# A nanobody against a Paenibacillaceae carrier domain

The surface this nanobody covers is a mostly helical patch of leucine, isoleucine and methionine side chains, bordered by acidic residues and an arginine. It belongs to a carrier domain-containing protein from Paenibacillaceae. All structures and binding outcomes described here are computed, and none comes from an experiment.

Target sequence: MSMAAEALTGKVVDIIAGIANRPAAETSAGHSLAEDLGIDSILMLELLARLEEEFGFELEIDDLRPEKLRSVEAVVRFVREKAGS

Starting nanobody: EVQLLESGGGEVQPGGSLRLSCAASGFTLSTGVNSWYRQAPGKQREWVSTIFSSGRAEYAESVKGRFTISRDNAKNTLYLQMSSLRAEDTAVYYCATKLYDPDSEEGGVFVDYWGQGTLVTVKP

Predicted complex (target, then binder):
Amino acid sequence: MSMAAEALTGKVVDIIAGIANRPAAETSAGHSLAEDLGIDSILMLELLARLEEEFGFELEIDDLRPEKLRSVEAVVRFVREKAGS
Amino acid sequence: EVQLLESGGGEVQPGGSLRLSCAASGFTLSTGVNSWYRQAPGKQREWVSTIFSSGRAEYAESVKGRFTISRDNAKNTLYLQMSSLRAEDTAVYYCATKLYDPDSEEGGVFVDYWGQGTLVTVKP
């Protein structure tokens, strides 16, 4: 993992942890946004909006898929793809 | 119970205007991603427009400049203002919402909810 990819991961984890109102240190790649972090429908939309702002992409309706948004590591991967395109 | 109920469809002359409404109950529209779709006879359902929780709107190329999506949060109602209507706009129009369901068996997914549809007929 490059230093740029590591920085992106850290930023995404920090955002997710903040939205979930949990310590970043207790937030891991394998955590489920819903089951482990308690992200509900309101918090999910806040998360997506914050990611758009931070990483400069516009959400598309086809992005709202479980394989992109189920877990912390899935979200990191999703952001990397959207920001790298 | 999540419900979406469209109204405002009808017959209109080419070049005319209609405003479709979609009343939502059982949830707050602004907590979802709200869309209009349409289905002409014998065709697949096609996306028309989406409004995100931020208020940012997107449109299918075929309707840009003619249709406007909006949401009235106080009335919990989604609208589609249609103008410069053409024969190819004839379709059943559906209100749809994607809501994040954190309690699904797969650990959180966006779920689609649909209304029953309202028919728009643009006379030839």

Residues are numbered sequentially along each chain, not by an antibody scheme. Each variant is made from the current lead, initially the starting nanobody, and compared with it.

1. R to S at position 56 changes a CDR2 arginine that forms a salt bridge with target E52, rests against target E58 and hydrogen-bonds to the backbone of target L59. Per the model, binding drops sharply. No reliable pose emerges, probably because serine has neither the reach nor the charge to hold this acidic edge.

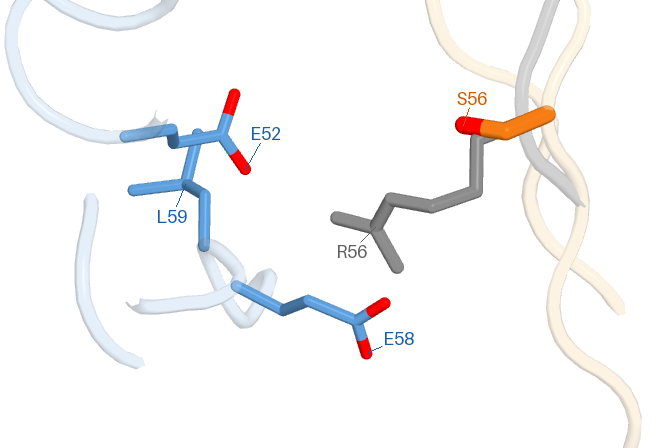
R to S at position 56, overlaid on the earlier pose, with the old side chain gray, the new one orange and target E52, E58 and L59 blue. These views use one predicted model apiece and draw its polar contacts as dashes; the text follows the consensus of the predictions, so the two can differ.

2. Y to R at position 100 replaces a CDR3 ring lying against target D40, S41 and M44. Calculations indicate that this strongly disfavors complex formation. The binder cannot be placed with confidence, suggesting that a possible charge pair with target D40 is no substitute for aromatic packing.

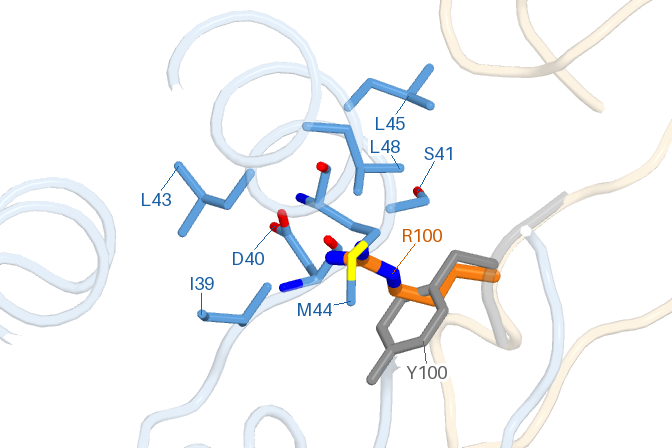
Y to R at position 100, overlaid on the earlier pose near target D40, S41 and M44.

3. F to W at position 52 enlarges a CDR2 ring that contacts target L59 and E60. Predicted binding is judged better, and this variant becomes the current lead. Tryptophan keeps those contacts and reaches target I61 and L64, while binder R56 gains a salt bridge with target E58. The broader ring probably buries more nonpolar surface.

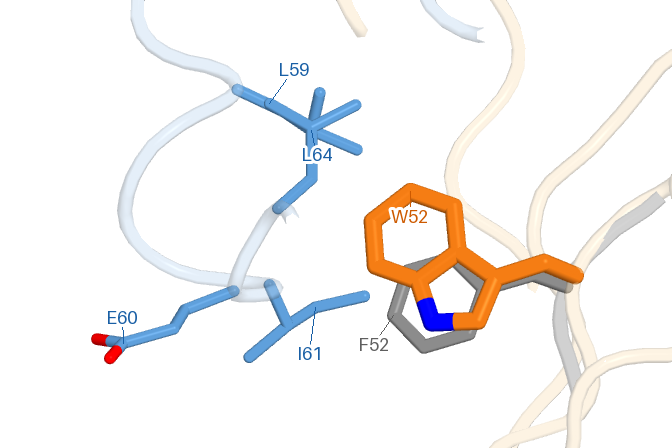
F to W at position 52, beside target L59, E60, I61 and L64.

4. This variant combines V to Y at position 33, S to W at 35, E to A at 58 and K to G at 98. Binder V33 sits against target L64 and binder K98 against target I61; the serine and glutamate graze target I61 and L59, respectively. Modelled affinity worsens greatly. No dependable pose remains. Crowding by the new rings or loss of lysine packing could contribute, but their effects cannot be separated.

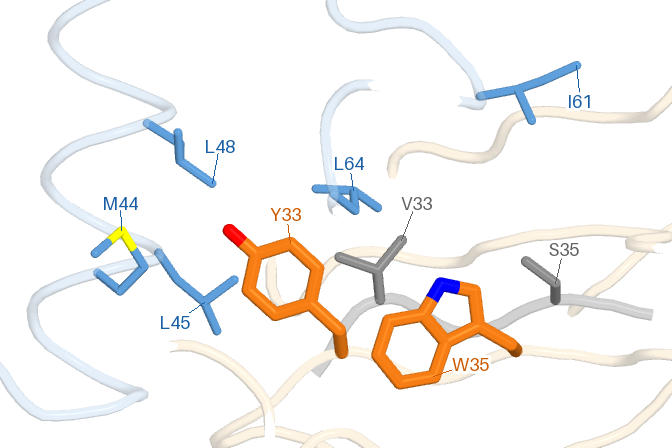
V to Y at position 33 and S to W at 35, with target M44, L45, L48, I61 and L64.

5. W to M at position 52 removes the ring spanning target L59, E60, I61 and L64. Introduced into the binder, it severely compromises predicted affinity. Methionine retains only target L59, so a flexible chain seems a poor replacement for a broad, rigid face.

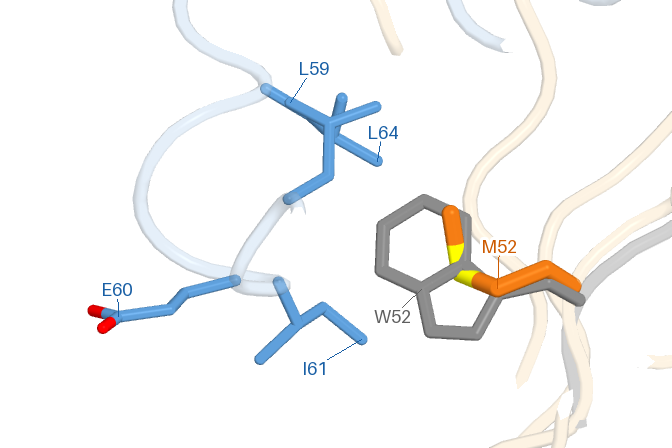
W to M at position 52, beside target L59, E60, I61 and L64.

6. G to E at position 32 adds a charged side chain where CDR1 just brushes target L45. The variant is predicted to bind far less strongly than the current lead. Glutamate makes the same marginal contact, leaving the result unexplained, though charge near a nonpolar surface or lost backbone freedom may be costly.

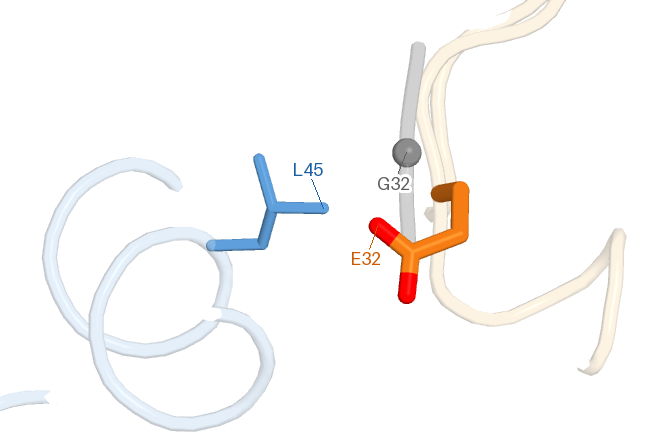
G to E at position 32, near target L45.

7. V to L at position 33 lengthens a CDR1 side chain resting on target L64. Per the model, binding moves downward. Leucine adds contact with target L45, while binder F110 loses its own contact there. Leucine's shape may fit less well among its neighbors, but the exchange alone does not establish a cause.

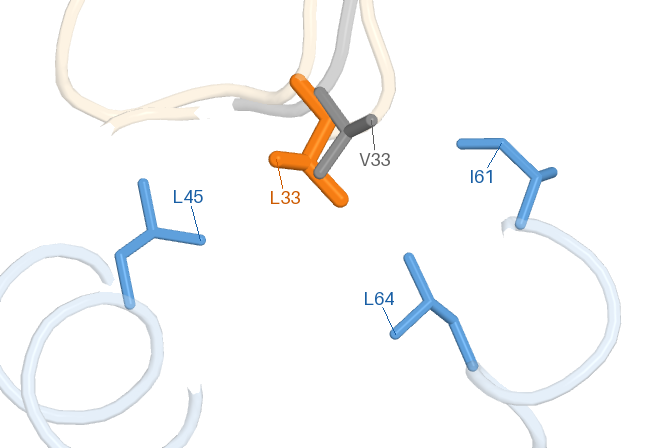
V to L at position 33, with target L45, I61 and L64.

8. G to A at position 107 adds a methyl group where CDR3 skims target S32, A34, E35 and R70. Calculations indicate that this disfavors the complex. Alanine grazes only target R70; binder P102 loses its packing against target D40, and binder R56 its salt bridge with target E58. These wider effects suggest that glycine helps the loop seat the binder.

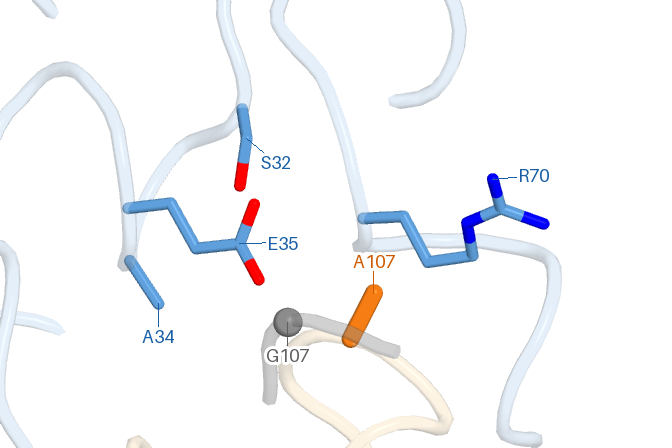
G to A at position 107, near target S32, A34, E35 and R70.

9. Here W to Y at position 52 accompanies R to K at 56, Y to F at 100 and G to R at 108. On the target, the tryptophan covers L59 to I61 and L64, the arginine pairs with E52 and E58, the tyrosine meets D40, S41 and M44, and the glycine brushes A34 and P66. Predicted binding is judged much worse. The binder adopts another pose, with its Y52 on target I19 and E46, K56 at the backbone of target G18, F100 on target L45 and R108 paired with target E58. Together, the changes apparently undo the original fit.

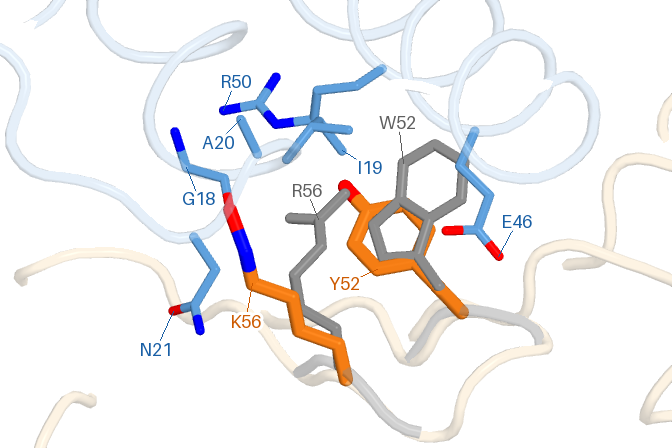
W to Y at position 52 and R to K at 56, with the old binder overlaid on the new pose near target G18, I19 and E46.

10. K to W at position 98 replaces a CDR3 lysine lying against target I61. Computed affinity improves, and the change is carried forward. Tryptophan contacts both I61 and L64 of the target, whose hydrocarbon side chains probably suit an uncharged ring better than a chain ending in a charge.

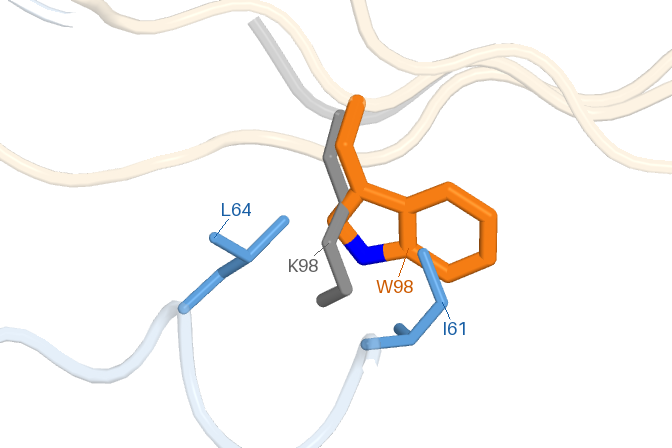
K to W at position 98, beside target I61 and L64.

11. G to L at position 32 comes with S to D at 53, E to D at 106 and G to R at 108. Binder S53 lies against target L45, which binder G32 grazes; binder E106 makes a backbone hydrogen bond with target R70, and binder G108 brushes target A34 and P66. Together the changes badly compromise expected affinity. The pose becomes uncertain. Aspartate beside a target leucine is a plausible liability, but no change is isolated.

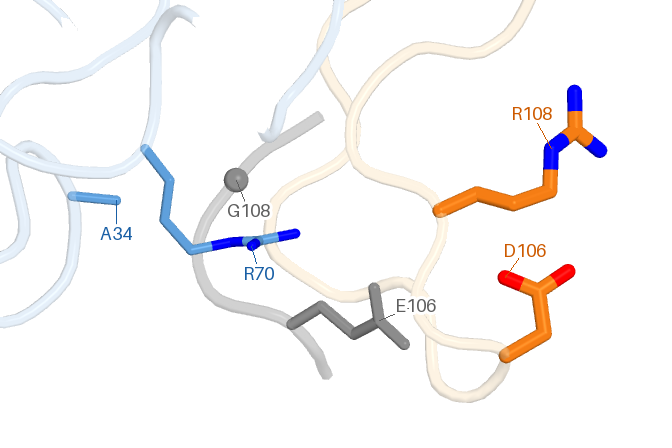
G to R at position 108 and E to D at 106, overlaid on the earlier pose near target A34 and R70.

12. E to Q at position 58 neutralizes a CDR2 residue in slight contact with target L59. The variant is predicted to bind about as strongly as the current lead, which stays in place. Glutamine hydrogen-bonds to the backbone of target L59, perhaps merely replacing a bond to water.

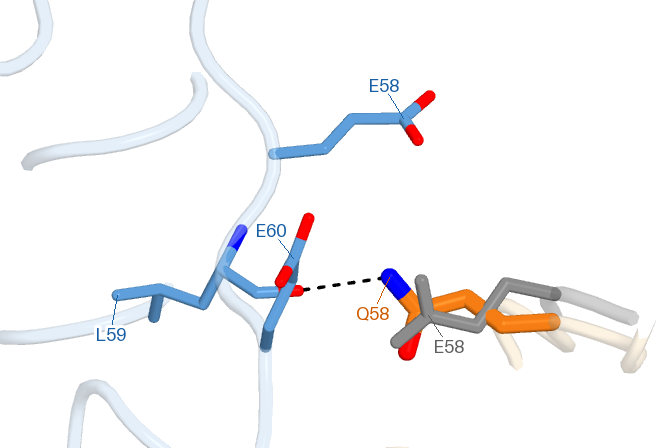
E to Q at binder position 58, near target E58, L59 and E60.

13. E to W at position 58 puts a large ring in place of the same glutamate bordering target L59. Per the model, binding falls steeply. No convincing pose is found. Since glutamine shows that the charge is dispensable, bulk is the likelier problem.

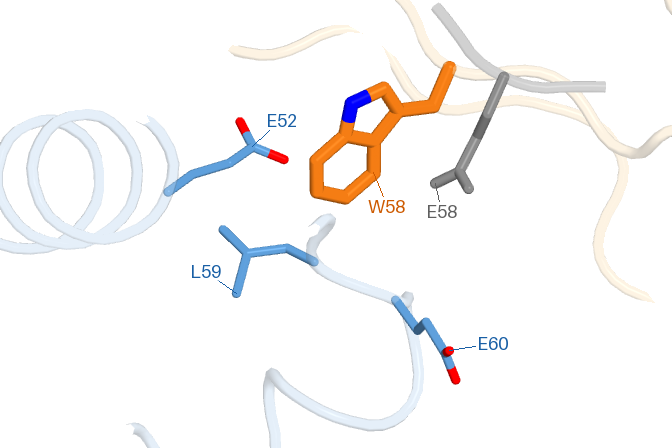
E to W at position 58, with target E52, L59 and E60.

14. This variant joins T to L at position 31, V to I at 33, S to G at 53 and E to Q at 58. On the target, the threonine grazes I42 and L45, the valine now contacts I61 and L64, the serine rests on L45 and the glutamate brushes L59. Calculations indicate that the set favors complex formation, and it becomes the current lead. Binder L31 settles against target I42, binder I33 against target L45 and L64, and binder Q58 bonds to the backbone of target L59. Binder G53 and F110 make little contact with target L45. Added nonpolar packing may explain the gain, though no single change can take credit.

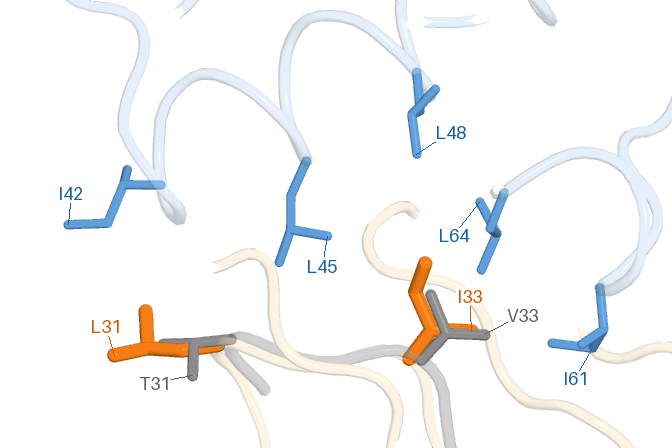
V to I at position 33 and T to L at 31, with target I42, L45, L48, I61 and L64.

15. G to R at position 107 replaces a glycine that now only grazes target E35. Predicted binding is judged worse. Arginine lies against target E35 and forms a salt bridge with it, yet, as with alanine, the loss of glycine's small size or flexibility seems to matter more.

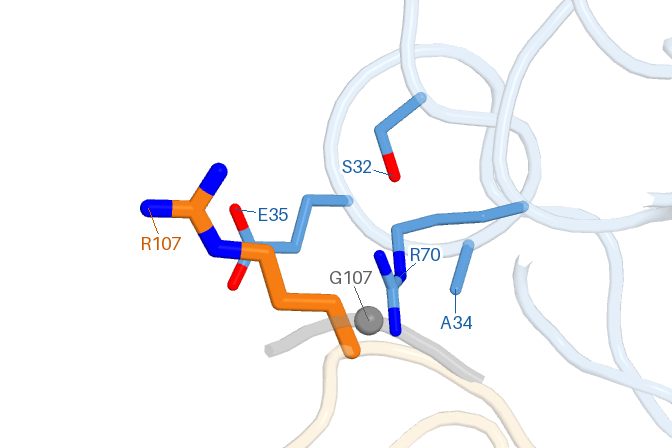
G to R at position 107, near target S32, A34, E35 and R70.

16. T to S at position 28 trims a CDR1 residue with no persistent target contact. Modelled affinity is roughly maintained, and the change is not kept. Serine likewise stays clear of the target, which probably explains the tolerance; a new backbone hydrogen bond between binder Y100 and target S41 brings no evident benefit.

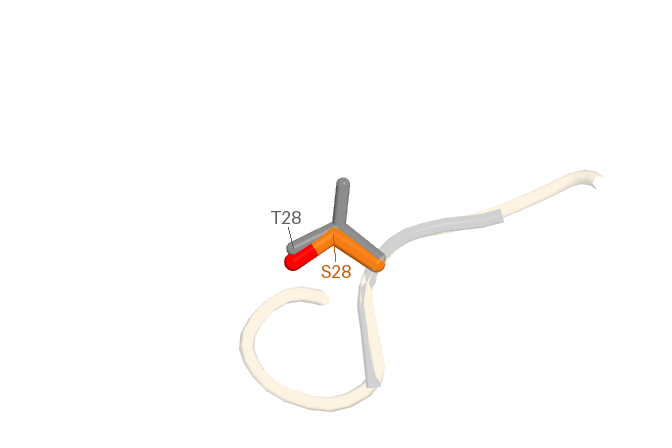
T to S at position 28, with no target residue close enough to show.

The best design overall is variant 14, which differs from the start by L31, I33, W52, G53, Q58 and W98. Its interface is confidently modelled, and its predicted binding is far better than that of the starting nanobody.

Final nanobody: EVQLLESGGGEVQPGGSLRLSCAASGFTLSLGINSWYRQAPGKQREWVSTIWGSGRAQYAESVKGRFTISRDNAKNTLYLQMSSLRAEDTAVYYCATWLYDPDSEEGGVFVDYWGQGTLVTVKP

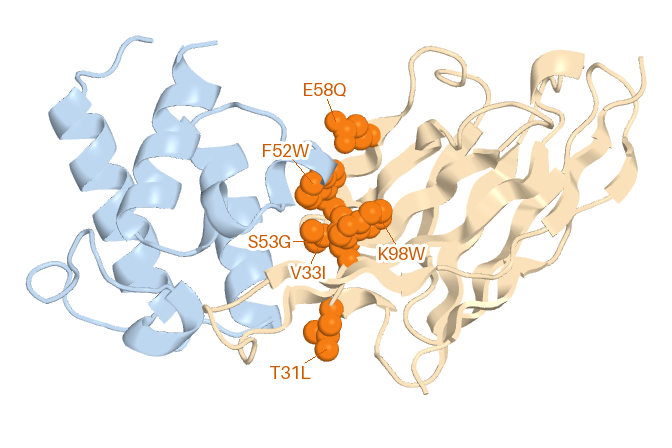
The final complex, with the target pale blue, the binder pale orange and side chains that differ from the start as orange spheres.

For this target, the predictions favor broad nonpolar coverage with polar anchors at the edges. Binder W52 and W98 supply large rings against target I61 and L64, binder Y100 covers target D40, S41 and M44, and binder F110 meets target M44, L48, L64 and L69. Binder R56 provides a long, positive side chain for target E52 and E58, while binder E106 pairs with target R70. The binder's aliphatic L31 and I33 are favored as a set with G53 and Q58.

The predictions also favor keeping glycine at binder positions 32 and 107. They argue against serine at 56, arginine at 100, methionine at 52, leucine at 33 and tryptophan at 58, and against assuming that an extra salt bridge or hydrogen bond will strengthen binding.